# Substitutions in a minibinder against nucleoside 2-deoxyribosyltransferase

This site on nucleoside 2-deoxyribosyltransferase from Sorangium cellulosum posed a mixed chemical problem. Its helices offered hydrophobic patches bordered by charges, while its loops exposed aromatic rings, arginines and backbone groups. A binder had to cover the greasy surfaces without stranding the polar ones. All structures and binding effects described here were computed, and none was measured in a laboratory.

Target sequence: MKLYVASSWRNAYQPSVILALRDAGHDVYDFRHPGEGEHGFSWSEIDPDWQRWSVDEFRRGLRHRLAHHAFNRDYKALEWCDGCVLVLPSGMSAHLEAGWCAGRGKLVVVYAPELREAELMYKLFDYGDATPLHRDLNEVISQIEETYRRGLTT

Starting binder: MTPEERVQLYEAVGEIAAAIRRLLVGDPGDYYDGRGPDDDPDNRAADRAIRLAEILAELVHALR

Structure prediction before any mutation:
Amino acid sequence: MKLYVASSWRNAYQPSVILALRDAGHDVYDFRHPGEGEHGFSWSEIDPDWQRWSVDEFRRGLRHRLAHHAFNRDYKALEWCDGCVLVLPSGMSAHLEAGWCAGRGKLVVVYAPELREAELMYKLFDYGDATPLHRDLNEVISQIEETYRRGLTT
Amino acid sequence: MTPEERVQLYEAVGEIAAAIRRLLVGDPGDYYDGRGPDDDPDNRAADRAIRLAEILAELVHALR
Repeated sequence: MKLYVASSWRNAYQPSVILALRDAGHDVYDFRHPGEGEHGFSWSEIDPDWQRWSVDEFRRGLRHRLAHHAFNRDYKALEWCDGCVLVLPSGMSAHLEAGWCAGRGKLVVVYAPELREAELMYKLFDYGDATPLHRDLNEVISQIEETYRRGLTT
Repeated sequence: MTPEERVQLYEAVGEIAAAIRRLLVGDPGDYYDGRGPDDDPDNRAADRAIRLAEILAELVHALR
């Protein structure tokens, strides 16, 4: 499957999830390494004082060419993917990406090696009669493969 | 090594990296990207833990 891995930038589980999914034969988008010779996005590339931004400054930062470019790169990958793997614990951006995928009818599988809070809205990721949220990475991979197999046989 | 055992190795790498990050920069309120400056010592320490995770995951990949 074509997979988008959504996580916080500094999620310690993310690098091994990327390689485990690729080793299982999936085509995986890693937003930390979006292409050959490219790196991820940091607000400091626009303004080193970005953490002191007002709302107006942030709105202007969102319109900067570097922000536009980085967003479009990730958004094209979101459109491209057949499913999303959300790696917890993660913040707002990862949940927005996973929620967008679920709203488009795409598979979202949650890898939760650590669970910070019991969030009801994870029910947005219910898929048929499954709740694809797992502590074990083998169960995440099995869920993806089962969904792919069903798509081939139906 | 079976495919399932290799996935368990990848998972162990993630658990080790998460433990190292927790020792360096503390715990769970810190998991969102927009927090702290890029030159923040905590973000640099977390980035070291992530770099170790990348190296260890590549070693697991090489064991195929």

The 64-residue binder had two helices joined by a long loop. Both helices lay against the target helix bearing S16, L19 and D23, and the loop reached toward target S8, W9 and R10. Each variant was compared with the baseline, the best design up to that point.

## G to A at position 29, D to S at 33, P to D at 37

These loop substitutions had a neutral predicted effect. Binder D33 had rested against target S8 and hydrogen-bonded to the backbone of target W9, whereas the shorter serine made no lasting contact, nor did binder A29. Binder D37 newly reached target W50, which may have offset the loss. The baseline was unchanged.

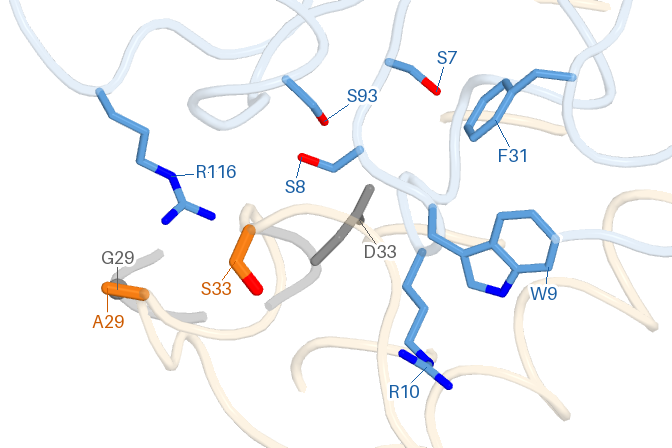
Binder substitutions D to S at 33 and G to A at 29 near target S8, W9 and R116, with old side chains gray, new ones orange and target residues blue. Dashes in these pictures mark polar contacts in a single prediction; some don't hold up in repeat predictions, and the text doesn't count them.

## Y to M at position 32

Methionine at this loop position brought neither a predicted gain nor a loss, and was not kept. The tyrosine had only grazed target S8 and G91, and methionine found no regular partner, suggesting that the ring contributed little here.

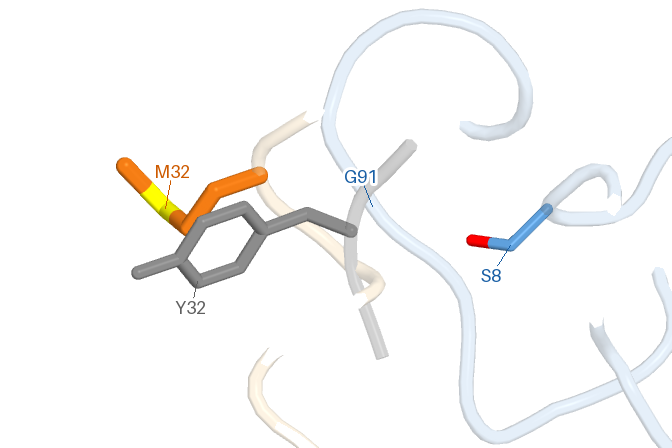
Y to M at binder position 32, beside target S8 and G91.

## G to D at position 34

The predicted effect of this loop substitution was neutral. Glycine had brushed target W50; the aspartate residue made a backbone hydrogen bond to target R10, while binder D47 stopped packing against that arginine. The exchange may have evened out, and the baseline stood.

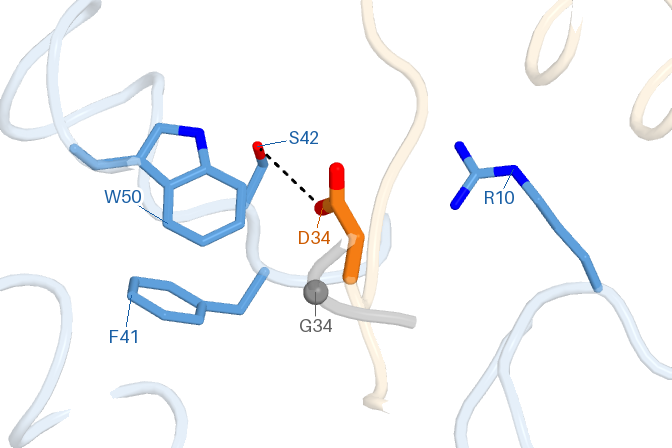
G to D at binder position 34 near target R10, F41 and S42, with the old binder laid onto the new pose.

## Y to K at position 10, N to W at 43

This pair produced a large predicted loss and was discarded. In the first helix, binder Y10 had covered target S16, L19, A20 and D23; in the second, binder N43 had lain against target R10. The variant could not be placed reliably. Replacing a broad ring with a flexible, charged chain plausibly hurt, but the bulky tryptophan could also have been responsible.

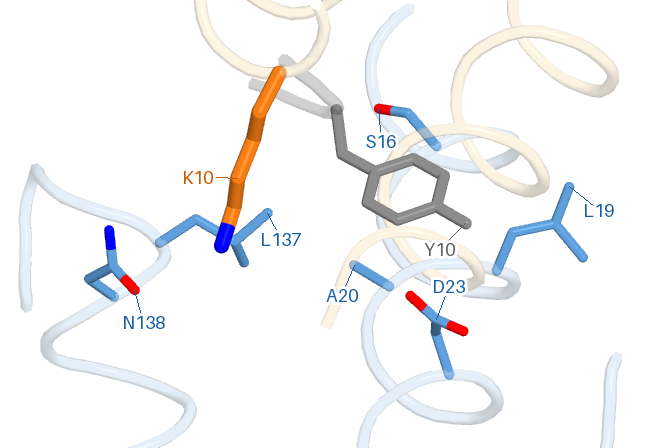
Y to K at binder position 10 near target S16, L19, A20 and D23, with the variant laid onto the earlier design's pose.

## E to M at position 11, G to Y at 14, Y to L at 31

A large predicted loss followed, so none was retained. In the first helix, binder E11 had hydrogen-bonded to target Y111 and the backbone of target L137, which methionine's side chain could hardly reproduce. Binder G14 had faced target A12, Y13 and S16, perhaps with no room for tyrosine. Loop residue Y31 had made a backbone hydrogen bond to target S8. With no trustworthy model of the new complex, these causes could not be separated.

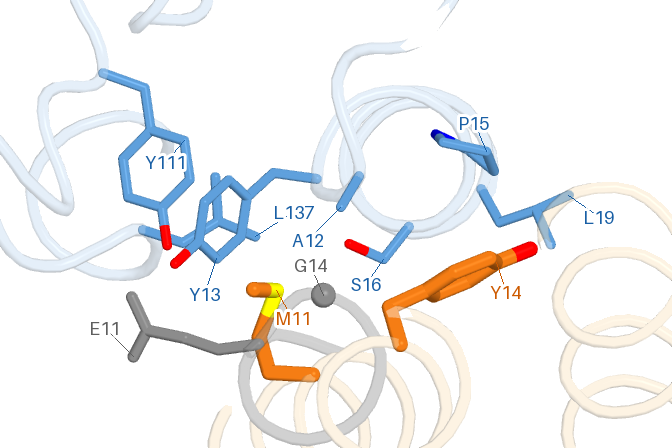
E to M at binder position 11 and G to Y at 14, with target A12, Y13, S16, Y111 and L137.

## V to T at position 7, H to Y at 61

The pair gave a predicted gain and became the baseline. Threonine, similar in shape to valine, preserved the first helix's contacts with target L137, N138 and I141. In the second helix, histidine had only skimmed target L19 and D23, whereas tyrosine lay against target R22 and D23, although binder R64 lost its salt bridge to the latter. The larger ring was a plausible contributor, but neither substitution was tested alone.

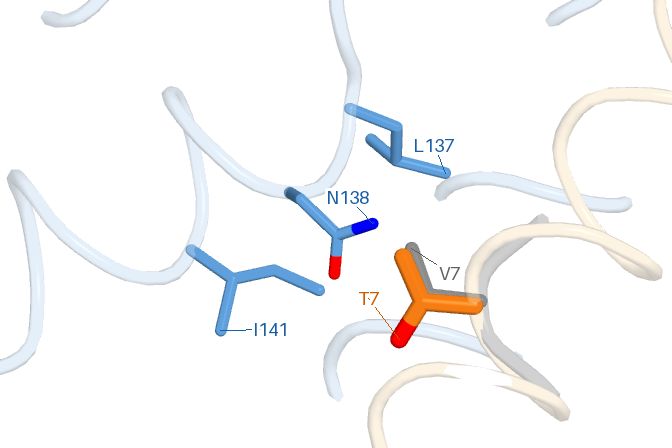
V to T at binder position 7, with target L137, N138 and I141.

## G to P at position 36

Proline in the loop left predicted binding essentially unchanged and was not adopted. Glycine's backbone hydrogen bond to target R10 gave way to proline packing against target W9. Binder Y32 gained contact with target W43, but binder D47 lost its salt bridge to target R10, so the changes seemed to cancel.

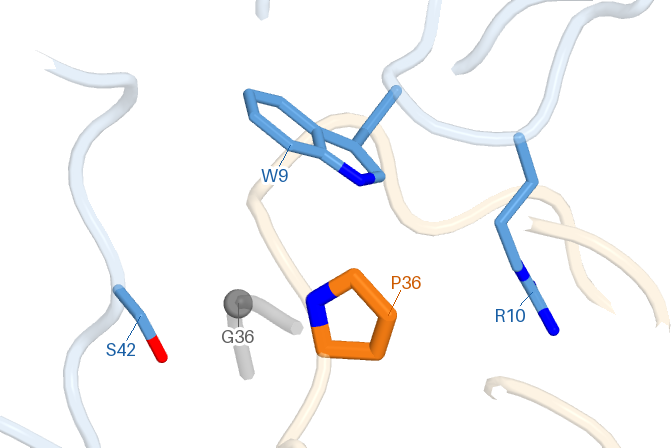
G to P at binder position 36, with target W9, R10 and S42.

## A to F at position 57

The predicted effect was strongly negative, and alanine stayed. From the second helix, its methyl group had fitted against target S16 and L19. Phenylalanine retained only the leucine, and binder Y10 and V13 also lost their packing against target S16. The ring was probably too large for this close approach between helices.

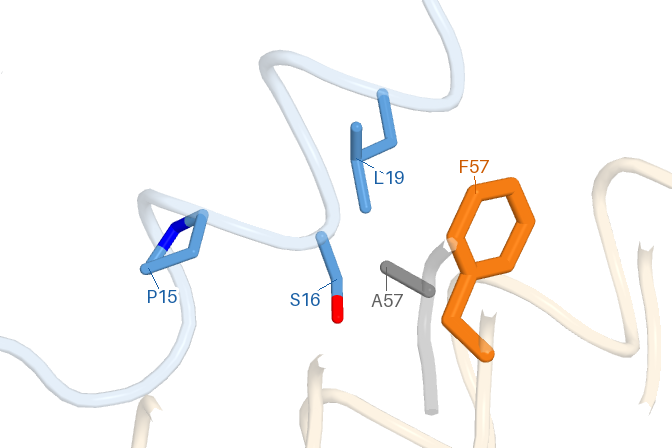
A to F at binder position 57, with target P15, S16 and L19.

## E to N at position 4, D to E at 30

No clear predicted gain or loss resulted, and the baseline held. Binder E4, early in the first helix, had only grazed target N138, while loop residue D30 had made a backbone hydrogen bond to target S8. Neither replacement engaged the target consistently, so those contacts appeared dispensable in this design.

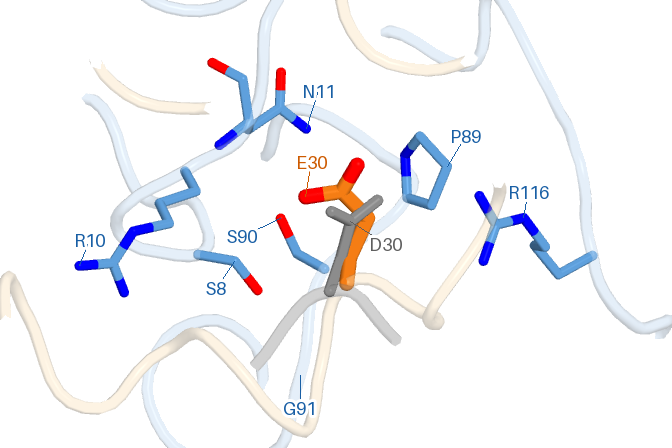
D to E at binder position 30, with target S8, R10, P89 and R116.

## E to Q at position 11, P to S at 28, G to D at 34

Together these yielded a predicted gain and were carried forward. Glutamine kept glutamate's packing against target L137 and the hydrogen bond to its backbone, while removing a negative charge near target D136. In the loop, position 28 had no persistent contact before or after, and binder D34 made only light contact with target W9, F41 and S42.

Relief of charge repulsion was the simplest explanation, especially since D34 alone had been neutral on an earlier baseline, but the glutamine's effect was not isolated.

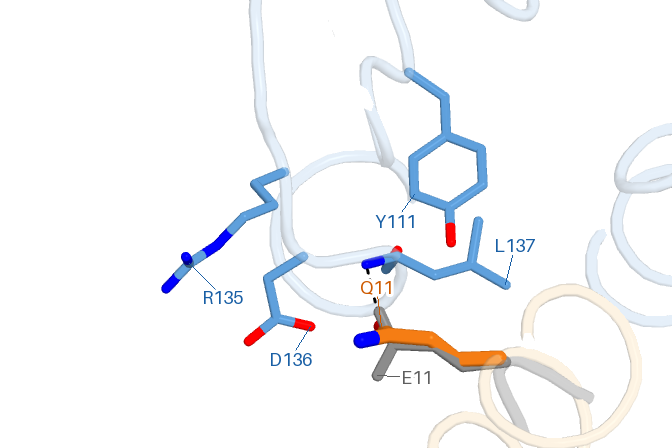
E to Q at binder position 11, with target Y111, R135, D136 and L137.

## E to A at position 4

Trimming this side chain had a neutral predicted effect. Alanine lost the packing against target N138 but kept the backbone hydrogen bond, suggesting that the glutamate side chain mattered little. The baseline retained E4.

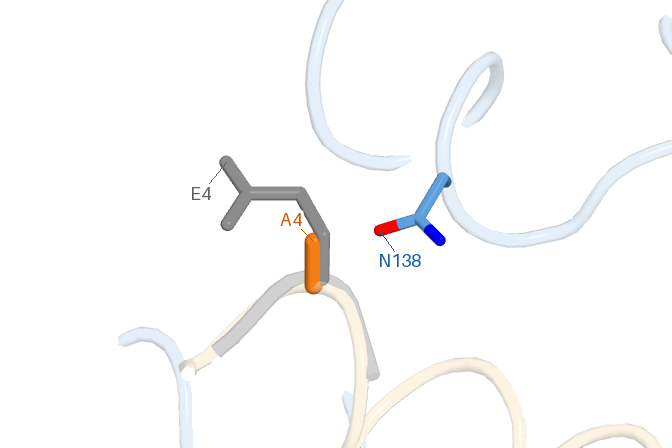
E to A at binder position 4, beside target N138.

## R to A at position 6, I to V at 50, E to R at 54

The combination brought a predicted loss and was dropped. Alanine removed the first helix's salt bridge to target D23. In the second helix, valine still touched target P15 but no longer reached target R10. Reversing the charge at 54 traded a salt bridge with target R32 for one with target D30 and put a positive charge near target R22. Any of these could have contributed.

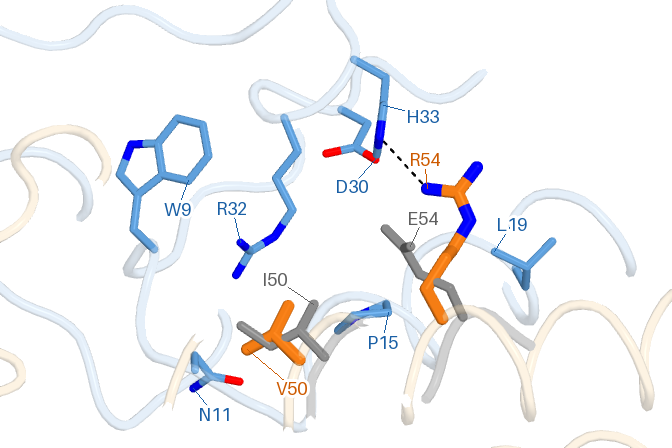
I to V at binder position 50 and E to R at 54, with target P15, L19, D30, R32 and H33.

## R to M at position 35

The predicted effect was positive, and this loop methionine joined the baseline. Arginine had lain against target F41 and formed salt bridges with target D74 and E97. Methionine gave those up but kept the backbone-to-backbone hydrogen bond with target F41, settled against target W9 and G40, and added a backbone hydrogen bond to target R10.

Nearby, binder Y32 and D33 gained hydrogen bonds to the backbones of target W9 and G91, respectively. A flexible, nonpolar chain apparently helped the whole loop seat better, outweighing the lost charge pairs.

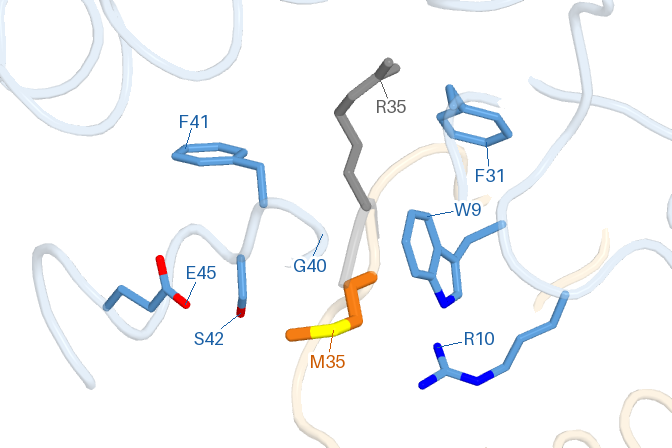
R to M at binder position 35, with target W9, R10, G40 and F41.

## R to S at position 64

Shortening the terminal residue caused a predicted loss, so arginine remained. It had rested against target D23, which serine scarcely reached. A long, positive side chain probably suited that acidic edge. The distant binder loop also rearranged, for reasons the local contacts did not explain.

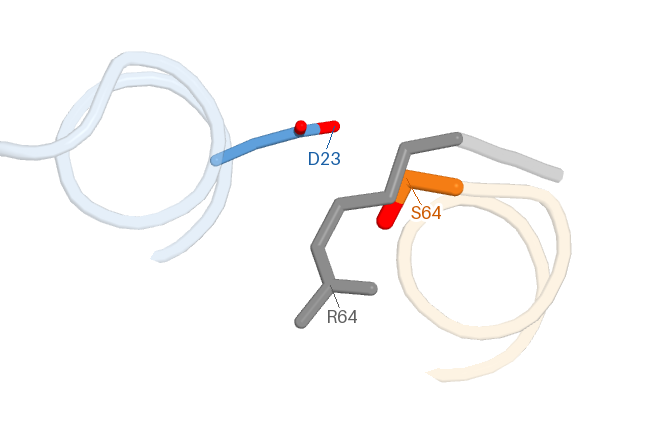
R to S at binder position 64, beside target D23.

## E to D at position 15, D to Y at 34

This variant showed a predicted loss and was set aside. Position 15 in the first helix stayed marginal to the interface. Unlike the lightly engaged aspartate, binder Y34 nestled against target F41, W43 and S93, hydrogen-bonding to the last two. However, the bonds from binder Y32 to target W9 and binder D33 to target G91 disappeared. The ring may have won its contacts by displacing the surrounding loop.

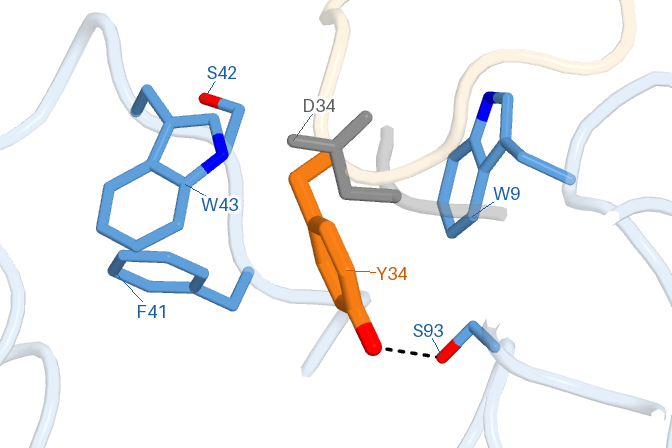
D to Y at binder position 34, with target F41, W43 and S93.

## E to R at position 15, D to V at 30

The predicted effect was neutral, leaving the baseline in place. Where glutamate had brushed target Y13, arginine hydrogen-bonded to the backbone of target R135, at the price of bringing like charges together. In the loop, valine lost aspartate's salt bridge to target R116 but kept its contacts with target S8 and P89. Charge at 30 did not seem essential.

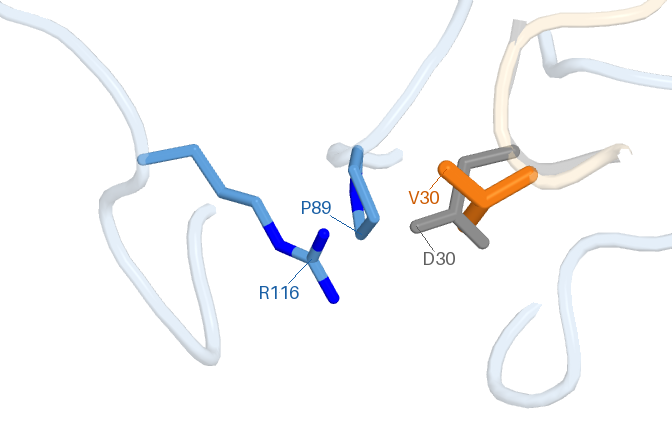
D to V at binder position 30, with target P89 and R116.

## E to Q at position 4, Y to N at 31, D to G at 34

These substitutions led to a predicted loss and were not kept. Glutamine preserved the contacts with target N138, and position 34 remained lightly engaged. Binder Y31 had covered target S90 and G91, whereas asparagine instead made a backbone hydrogen bond to target R10. Binder D30 and Y32 also lost their hydrogen bonds to target S8 and W9, respectively. Removing the ring or adding glycine's flexibility may have unsettled the loop.

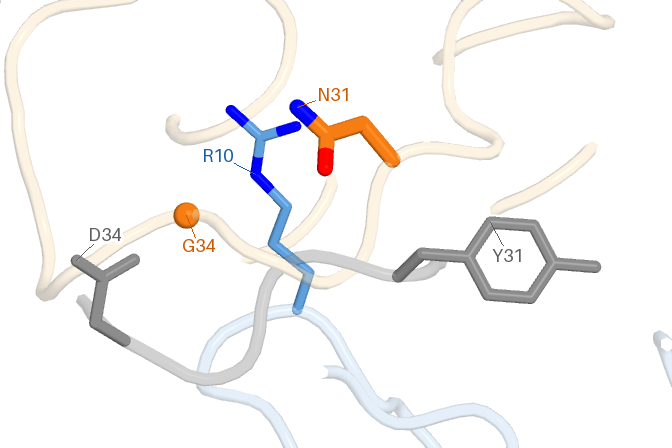
Y to N at binder position 31 and D to G at 34 near target R10, with the old binder laid onto the new pose.

## Y to W at position 31, M to Y at 35

With both loop residues enlarged, the predicted effect was negative, and the baseline was retained. Tryptophan touched target R116 instead of S90 and G91. Tyrosine reached target W43 and W50 but lost methionine's packing against target W9 and G40 and its bonds to target R10 and F41. The added bulk probably shifted the loop, though neither substitution could be singled out.

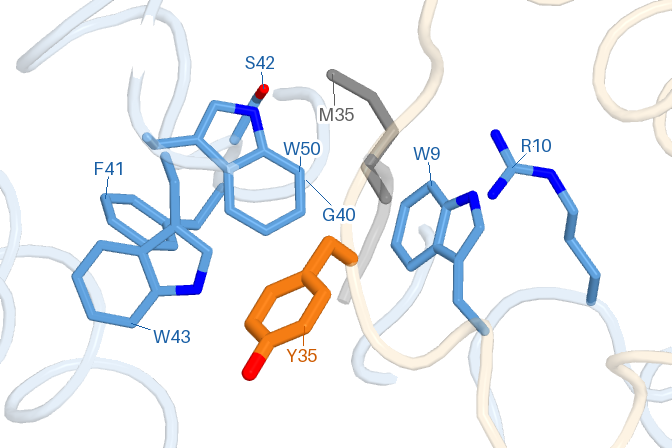
M to Y at binder position 35, with target W9, G40, F41, W43 and W50.

## The resulting design and the target's preferences

The best design carried T7, Q11, S28, D34, M35 and Y61. It showed a large predicted gain over the starting binder, with a confidently modelled interface.

Final binder: MTPEERTQLYQAVGEIAAAIRRLLVGDSGDYYDDMGPDDDPDNRAADRAIRLAEILAELVYALR

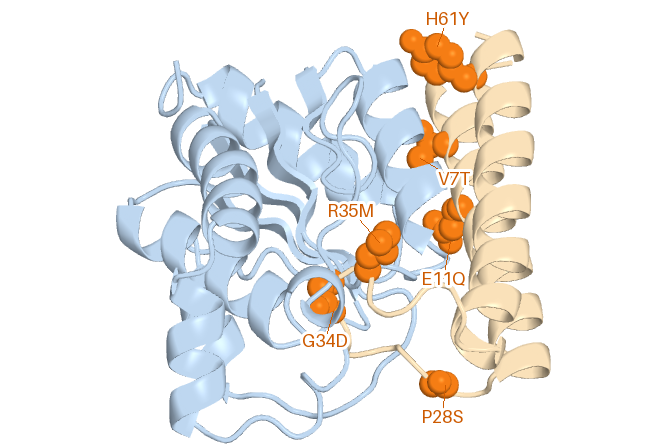
The final complex, with the target pale blue, the binder pale orange and side chains that differ from the start shown as orange spheres.

Along the target helix from S16 to D23, the predictions favored a small residue at binder position 57 and arginine at 64. More tentatively, since they changed only alongside other substitutions, they favored tyrosines at 10 and 61 and arginine at 6. Beside target L137, the preferred design used a compact threonine at 7 and an uncharged hydrogen-bonding side chain at 11. It also kept binder D47 and I50 against target R10, and binder E54 paired with target R32.

In the binder loop, the predictions favored flexible, nonpolar methionine at 35 against target W9, with Y31, Y32 and D33 positioned along target S8, W9 and S90 to A94. Positions 4 and 30 appeared tolerant. They argued against bulk at 57 and, less certainly, against negative charge at 11 and rings at 14, 34 or 35. New loop contacts were a poor guide to predicted binding when they came at the cost of the neighbors' backbone hydrogen bonds.